On the face of the target that this binder covers, one phenylalanine stands out: an exposed aromatic side chain that two different binder helices reach at once. The target is fructose-1,6-bisphosphatase from Chromobacterium, and the sequence shown may be only one domain of it. The binder is a minibinder of 78 residues. Structures and binding verdicts alike are computed here, not measured.

Target sequence: MTSAGFDTRCRHAHSVEEFSYLWDGSEEGWVLWRIRDDRSQISLNFDTAGPSISQIKILKKIIPAYQALSASELLKTLRGKSCLEFEELSGREAKVIADKLKQAGMQCIEKVSRQIRYGFIKNGSMFLTVENDLLHQAVVERAIKECMPMHDMES

Starting binder sequence: SKKYVKEMLLNSIDNLLKVIKESGIDSDEVKELKSILESRKEELENHDADSSELIENLDIAMDIAAKLQRIIKAHEEQ

Backbone model:
């Protein structure tokens, strides 16, 4: 088997049938977790071909990833861009950041999407990670068809 | 219930911290993952998390579990 933290059987798995232990009753305690939450993508519009010096200062103050860059480095990175799109964040994180940016006078748009993710957990503590996304999806689909116990979480 | 999910998360974080300890790997990446897990554990123990916060912590734990699996696999293949 493996350490207490995760199941290593998936290291070399190539087929859904190698995961039959999740639903066939041979191992108790496996639960399929279905997680439904909102994710948000924040976009900033600059009226020109990039942010002003004052906008750079605001970004460095509010956006942690930009704090390590000098103002000149950040300006060089953003020069020529009329729009800046951030990576998706949780809806909670995105709202905090968007509110701060809007209060500082930035043109800020939030795009919210509902996302569904799945995970397998044994006895409330051992994770199964399937690195191949197509295989993961297939295992999830099969687990649902086999009526594996499921726990729903949503925000 | 939120209490059940919180207990599950705390147990999961403890198990991941144990995995890190037993691995013997002391790279900067593993140290960062350990620091994140310890921070999330402390926050969960000292705060009544709402559902959004619990989901965020579950996502973090699952992401760290995946990263640790890859790191340990690579270390064993050396």

The phenylalanine is F127 of the target. In the starting model, S12 and L16 on the binder's helix 1 and L58, A61, M62 and A65 on its helix 3 all lie against it. To one side, binder Y4, V5 and M8 cover target W33, with target I35, H151 and M153 nearby. To the other, binder V19, L68, Q69 and I72 surround target F6. Charged pairs ring this greasy middle: binder E53 with target R92, D59 with R117, R70 with E131, and E76 with R11. Each design below changes the baseline, meaning the best design so far, and a replacement is carried forward only if the design is predicted to improve on it.

The first design combines V19T on helix 1 with Q69E on helix 3. In the baseline, V19 rests against target G5 and F6, and Q69 against F6. Does this pair render the binder less effective at binding the target?

No; it is predicted to be equally effective, and the baseline stays. T19 keeps F6 and hydrogen-bonds to the backbone of G5, while E69 keeps F6 and forms a salt bridge with R11. E69 also sits near E131, so a like-charge clash may offset the gain, and S12 loses its hydrogen bond to the G124 backbone.

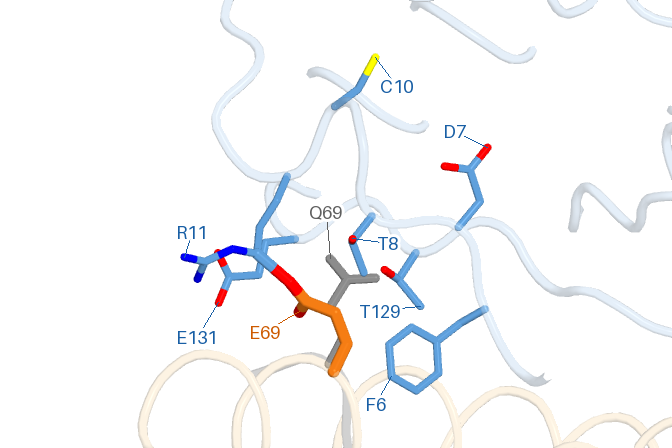
Close-up of Q69E, with the old side chain in gray, the new one in orange and target residues including F6, R11 and E131 in blue. Only one of the repeated predictions is pictured each time, with dashes for its possible hydrogen bonds; the description keeps to bonds found in a majority of the models.

The next design carries E56Q and R70L, both on helix 3. E56 sits uncomfortably near target E93, a like charge, while R70 makes a salt bridge with target E131. Does the E56Q, R70L variant retain less affinity for the target than the baseline?

No, it is predicted to retain about the same, so neither replacement is kept. Q56 has only slight contact with E93, and L70 still touches E131 but can no longer pair with its charge. Relief at one position may balance the loss at the other; binder D50 also picks up a salt bridge with R92.

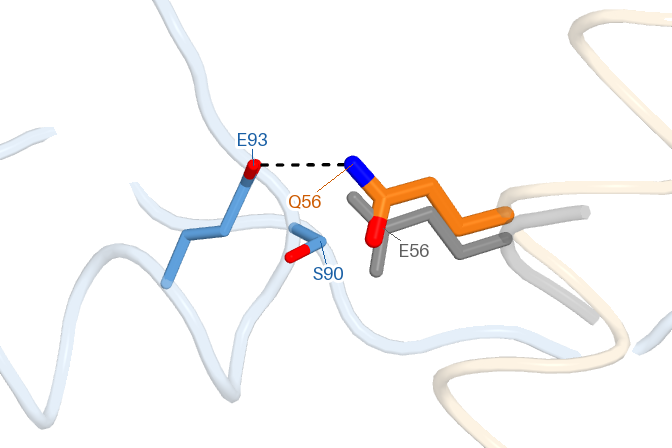
Close-up of E56Q, with target residues S90 and E93 drawn.

Now take D59M with Q69G, again on helix 3. D59 pairs with target R117 but lies close to the like charge of D37; Q69 lies against F6. If you were deciding whether to order this variant, would you expect it to bind better or worse than the baseline?

Neither; the prediction is about the same, and the baseline is unchanged. M59 rests on I35 and R117, and G69 hardly meets F6. Binder D63 now forms a salt bridge with R117, and K73 one with E131, which may make up for what the replaced side chains gave.

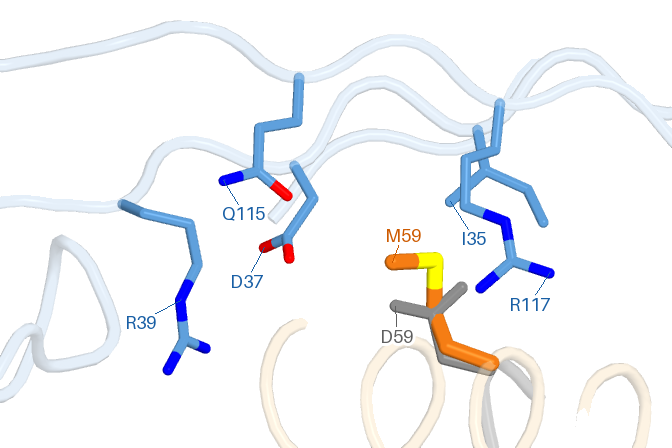
Close-up of D59M, with target residues including I35, D37 and R117 drawn.

Two core positions on helix 3 change together in L58F, M62L. L58 touches target I35 and F127, and M62 touches F127. Is this pair a gain-of-affinity substitution?

No, it is predicted to reduce affinity, and the baseline stands. F58 contacts W33, I35 and I121 but no longer F127; L62 keeps F127, and A61 loses it. The larger ring at 58 may fit less well around F127, though the pair does not show which replacement does the harm.

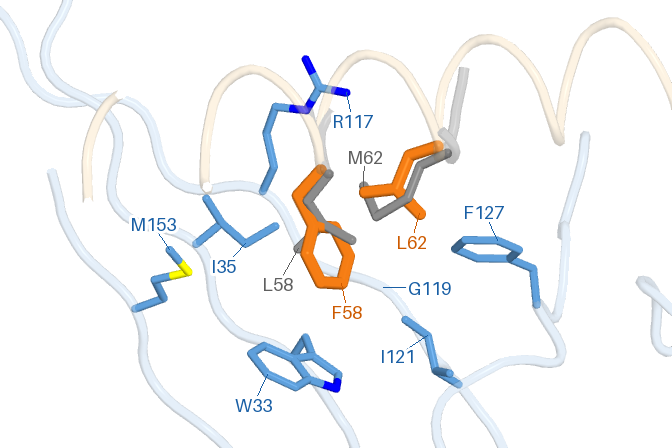
Close-up of L58F and M62L, with target residues including W33, I35, I121 and F127 drawn.

The following design has M62F and A66R, one helical turn apart on helix 3. M62 lies against F127, and A66 against T129. In terms of binding, is it an improvement or a regression over the baseline?

An improvement, by prediction, and both replacements are carried forward. F62 reaches G119 and I121 as well as F127. R66 keeps T129, forms a salt bridge with D133 and hydrogen-bonds to the E131 backbone, while Q69 gains a hydrogen bond to T129. An added aromatic ring and an added positive charge near acidic residues both suit this surface, but their shares cannot be separated.

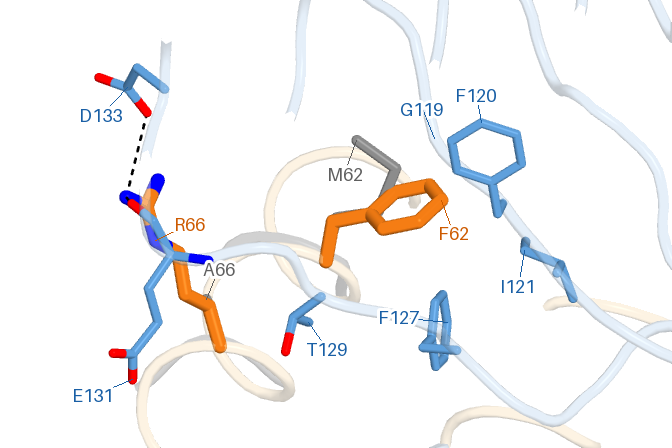
Close-up of M62F and A66R, with target residues including I121, F127, T129 and D133 drawn.

From this new baseline, Y4F on helix 1 is joined by L58R on helix 3. Y4 lies against W33 and H151; L58 lies against W33 and I35. Does the Y4F, L58R variant show enhanced affinity over the baseline?

No, the predicted affinity is greatly diminished, and the baseline stays. The model offers no trustworthy placement of the complex, so new contacts cannot be read. A likely reason is that arginine brings a charge into a greasy patch, although Y4F, which removes a hydroxyl, is not cleared of blame.

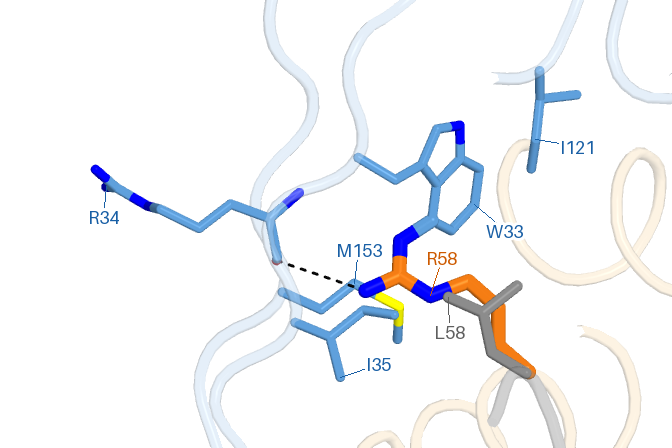
Close-up of L58R, with target residues including W33, I35 and M153 drawn.

V5D places an acid on helix 1 where V5 touches W33 and M153. With it comes S52A on helix 3, where S52 has only slight contact with R92 and S155. Does this pair render the binder less effective at binding the target?

No; it is predicted to be more effective, and both replacements join the baseline. D5 hydrogen-bonds to H151 and keeps M153, though it gives up W33; A52 still grazes S155. The gain comes even though E53 loses its salt bridge with R92. A polar partner for H151 is a plausible reason, with S52A's part unresolved.

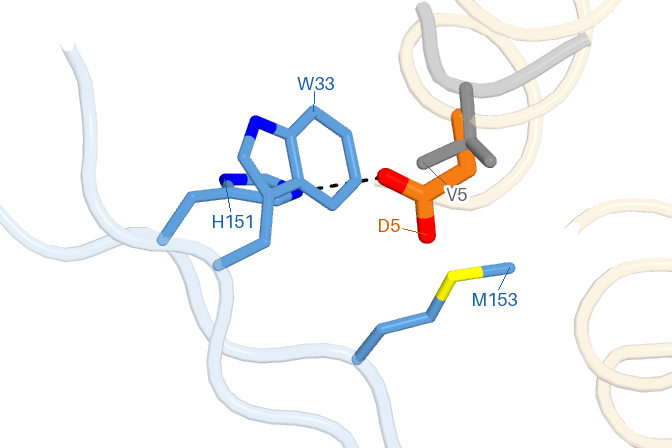
Close-up of V5D, with target residues W33, H151 and M153 drawn.

Two polar side chains are shortened in N15S on helix 1 and Q69S on helix 3. N15 hydrogen-bonds to the backbone of S125; Q69 touches F6 and hydrogen-bonds to T129. Does this variant retain less affinity for the target than the baseline?

No, it is predicted to hold about the same, and the baseline does not move. S15 only brushes A4, G5 and S125, and S69 keeps F6 without the bond to T129. Those two hydrogen bonds seem to contribute little to the predicted ranking.

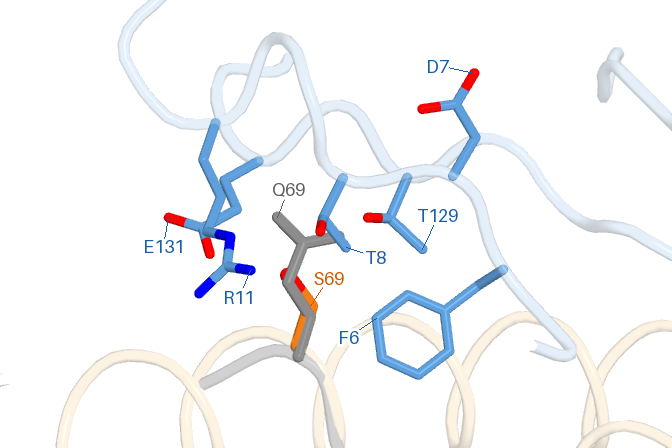
Close-up of Q69S, with target residues including F6, R11 and T129 drawn.

L54E and E76D both fall on helix 3. L54 has marginal contact with M153, whereas E76 makes a salt bridge with R11. Should someone choosing a variant to order expect this one to bind better or worse than the baseline?

Worse; binding is predicted to drop sharply, and the baseline is kept. E54 touches M153 as little as before, and the shorter D76 has no steady partner. Y4 loses W33 and M8 loses I121, even as E53 regains its contact and salt bridge with R92 and S51 bonds to the E154 backbone. Charge in place of a greasy leucine may be the cause, but the two replacements are not separated.

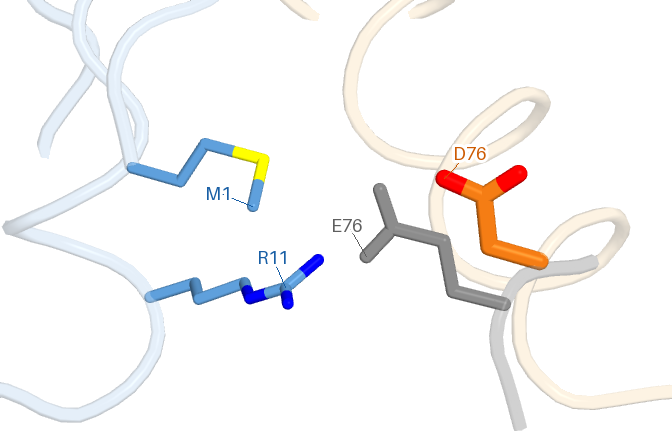
Close-up of E76D, with target residues M1 and R11 drawn.

L58N and A65L alter two helix 3 positions that meet F127; L58 also touches W33 and I35. Is this a gain-of-affinity pair?

No, predicted affinity falls a long way, and the baseline remains. No reliable pose emerges, so there are no new contacts to interpret. Asparagine is polar where the surroundings are greasy, which may be the trouble, but the bulkier leucine at 65 could also contribute.

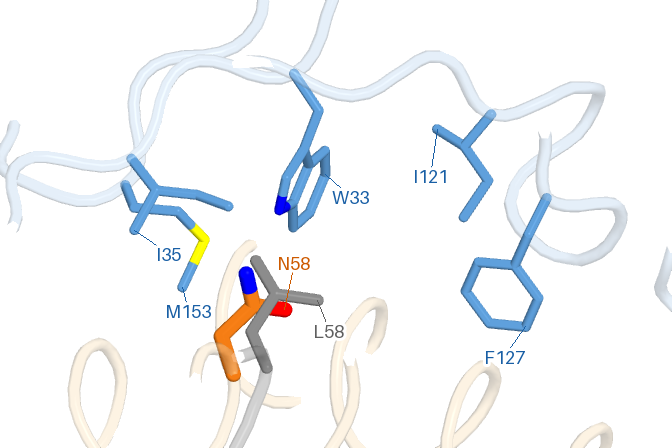
Close-up of L58N, with target residues including W33, I35 and F127 drawn.

S12R sits on helix 1, where S12 hydrogen-bonds to the G124 backbone and touches F127. Its companion is Q69A on helix 3, where Q69 touches F6 and bonds to T129. In terms of binding, is this an improvement or a regression over the baseline?

A regression, and a large one by prediction; neither replacement is kept. Once more the complex cannot be placed with confidence. Arginine is much larger than serine and may not fit at 12. Q69 has already been exchanged for other residues without a predicted loss, but Q69A is not tested apart from S12R.

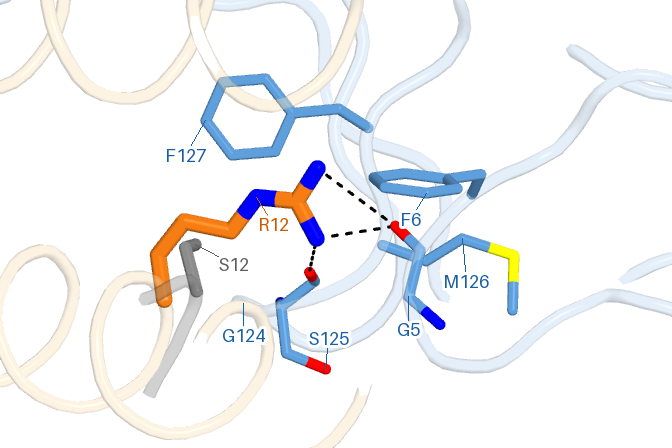
Close-up of S12R, with target residues including G124, S125 and F127 drawn.

Three replacements arrive together: L16F and V19T on helix 1, and E77A near the end of helix 3. L16 rests on F127, V19 on G5 and F6, and E77 has no steady contact with the target. Does this variant show enhanced affinity over the baseline?

Yes, enhanced by prediction, and all three are carried forward. F16 covers G5 as well as F127, T19 keeps F6, and A77 still touches nothing steadily. R66 now contacts E131, and Q69 contacts R11. The broader reach of an aromatic side chain at 16 is a reasonable explanation, but the trio is not taken apart.

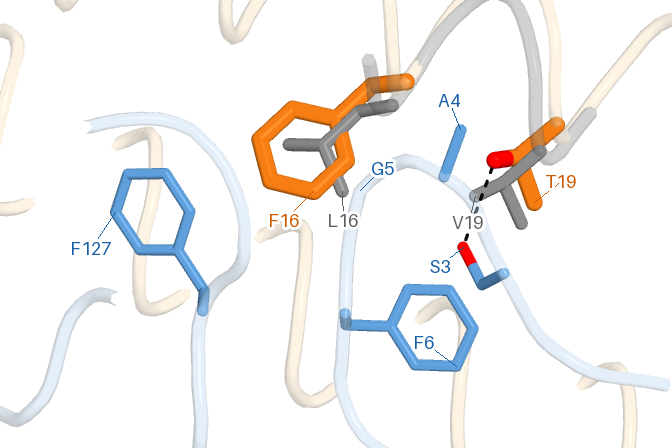
Close-up of V19T and L16F, with target residues including G5, F6 and F127 drawn.

S12G on helix 1 comes with S51G and I72V on helix 3. S12 bonds to the G124 backbone and touches F127, S51 touches S155, and I72 touches F6. Do these three render the binder less effective at binding the target?

No; the prediction is equal effectiveness, so the baseline stays. G12 and G51 make only faint contact, while V72 keeps F6. A65 loses F127 and E76 loses its salt bridge with R11, but N15 gains a hydrogen bond to S125 and Q69 touches T8. These small gains may offset the losses.

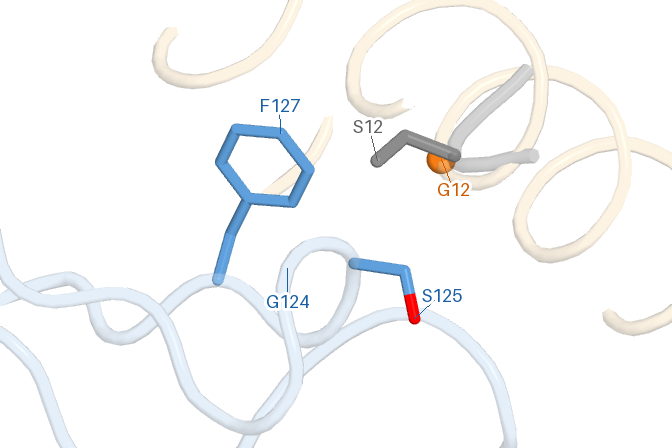
Close-up of S12G, with target residues G124, S125 and F127 drawn.

Next come D5N on helix 1, where D5 bonds to H151 and touches M153, and again S51G and I72V, at the positions that meet S155 and F6. Does this variant retain less affinity for the target than the baseline?

No, it is predicted to retain about the same, and nothing is carried forward. N5 keeps both the hydrogen bond to H151 and the contact with M153, so a neutral polar side chain appears to serve here too. V72 still meets F6, G51 only grazes E154 and S155, and M8 loses I121.

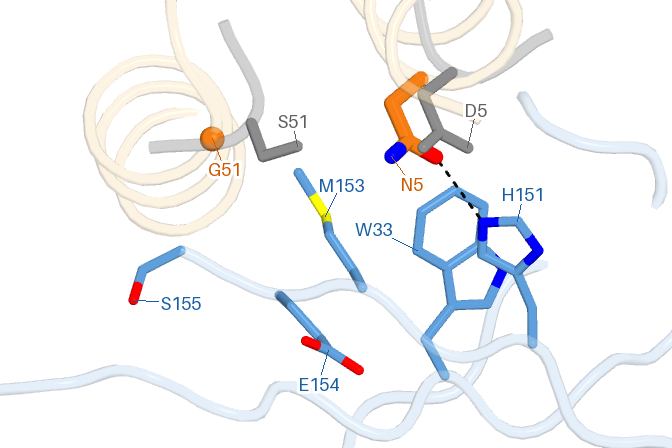
Close-up of D5N and S51G, with target residues including H151, M153 and S155 drawn.

A52Y and K73Y put two aromatic side chains on helix 3. A52 just grazes S155; K73 lies along R11. Weighing whether to order it, would you expect this variant to bind better or worse than the baseline?

Neither, it is predicted to be about the same, and the baseline holds. Y52 spreads over G91, R92 and S155, and Y73 stays on R11, but Q69 loses R11. E56 is also no longer close to E93. Extra contact at the rim does not buy a predicted gain, and the contacts do not say why.

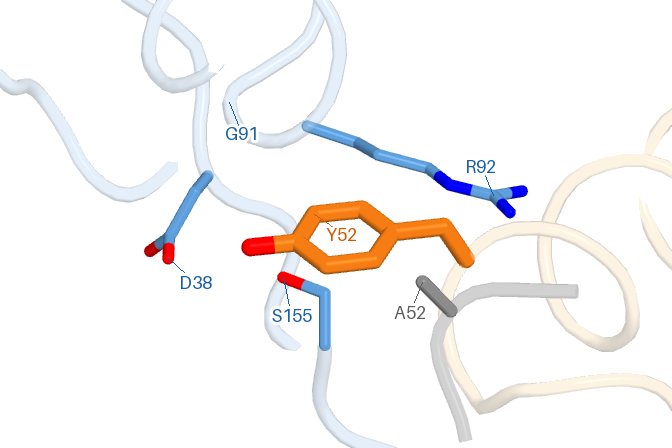
Close-up of A52Y, with target residues including G91, R92 and S155 drawn.

E56D shortens an acid on helix 3 that pairs with R92 while lying near the like charge of E93; I72V trims the side chain against F6. Is this pair a gain-of-affinity substitution?

No, affinity is predicted to be essentially unchanged, and the baseline remains. D56 merely grazes S90, V72 keeps F6, and Q69 loses R11. The shorter acid gives up its pairing with R92 but also leaves E93, so the two effects may cancel.

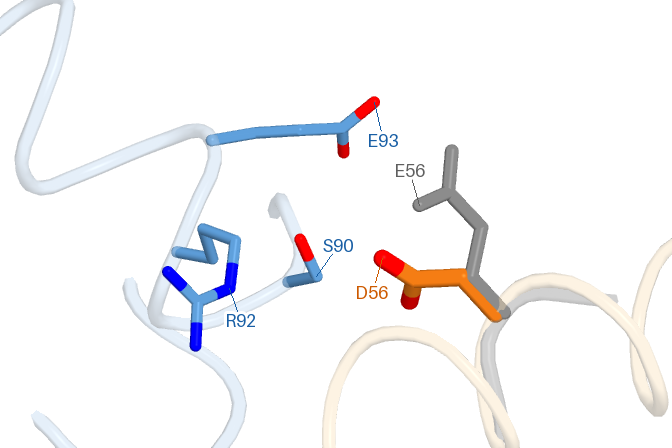
Close-up of E56D, with target residues S90, R92 and E93 drawn.

Y4I on helix 1 and I55L on helix 3 exchange two well-buried contacts. Y4 rests on W33 and H151, and I55 on I35, D37, M153, E154 and S155. In terms of binding, is this variant an improvement or a regression over the baseline?

A regression, predicted to be large, so the baseline is kept. I4 touches W33 and M153 but not H151; L55 loses only D37. D5 loses both H151 and M153, and S51 loses S155, while F62 gains W33 and I35 and Q69 bonds to the T129 backbone. Losing the tyrosine's aromatic ring may unsettle this corner, although I55L is changed at the same time.

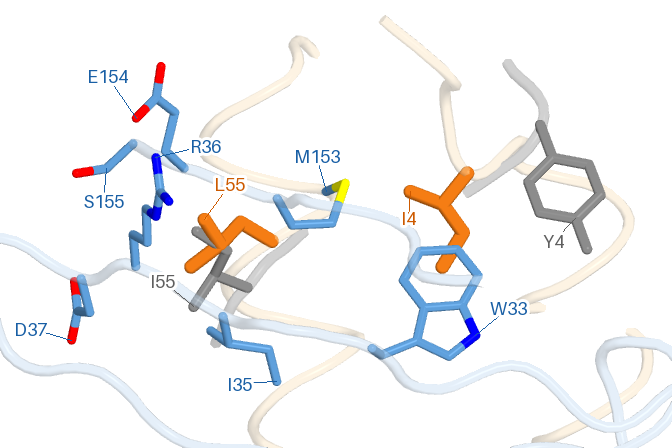
Close-up of I55L and Y4I, with target residues including W33, I35, M153 and S155 drawn.

Finally, E22H and S23D lie toward the end of helix 1, and neither E22 nor S23 has a steady contact with the target. Does this variant show enhanced affinity over the baseline?

No, it is predicted to be far weaker, and the baseline is unchanged. H22 and D23 touch nothing steadily either, yet Y4 loses W33, M8 loses I121 and T19 loses F6. The direct contacts of the replaced residues do not explain so large a drop.

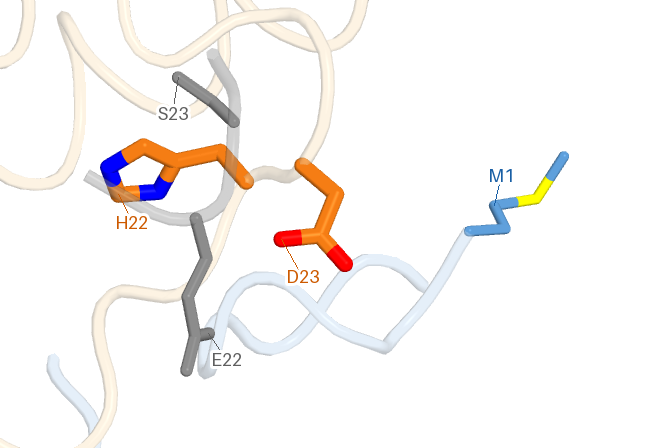
Close-up of S23D and E22H, with target residue M1 drawn.

The best design overall is therefore the baseline formed by V5D, L16F, V19T, S52A, M62F, A66R and E77A together, and it is predicted to bind far better than the start.

Final binder sequence: SKKYDKEMLLNSIDNFLKTIKESGIDSDEVKELKSILESRKEELENHDADSAELIENLDIAFDIARKLQRIIKAHEAQ

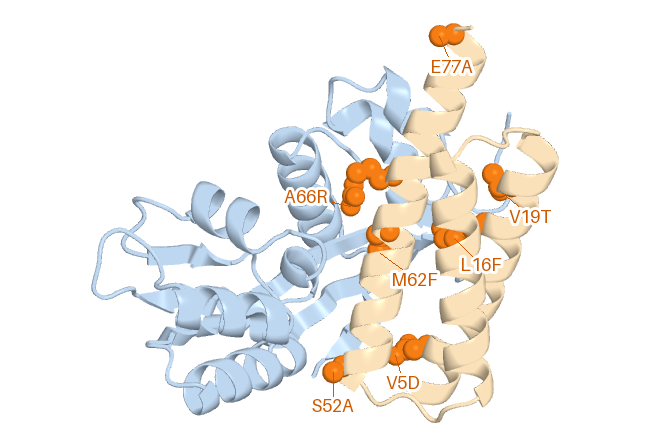
The whole final complex, with the target in pale blue, the binder in pale orange and the side chains that differ from the start as orange spheres.

What does this target want from a binder? The predictions favor a greasy, partly aromatic core around F127, W33 and I35. At 58, leucine is the side chain to keep: phenylalanine, arginine and asparagine all appear in designs predicted to be worse, though each has a companion replacement. Phenylalanine at 62 and at 16 belongs to improved designs, again in company. Tyrosine at 4 looks worth keeping against W33 and H151, since both designs that change it fall far behind, with the same caveat.

Around that core, the predictions favor small or polar side chains matched to their neighbors. Position 5 suits a polar residue facing H151, and aspartate and asparagine seem interchangeable there. Position 12 tolerates glycine but appears in a much weaker design as arginine, so bulk is best avoided. Position 19 accepts threonine beside F6, and 72 accepts valine. Arginine at 66 suits the acidic stretch near E131 and D133.

Some positions are forgiving. At 69, glutamate, glycine and serine all leave the prediction level, and at 56 so do glutamine and aspartate. Single salt bridges at the edge, such as those with R92 or R11, can vanish without a predicted loss. The predictions advise against putting charge into the greasy middle, and they urge caution at 54, 22 and 23, where designs fall far behind although the replaced residues hardly touch the target, if at all.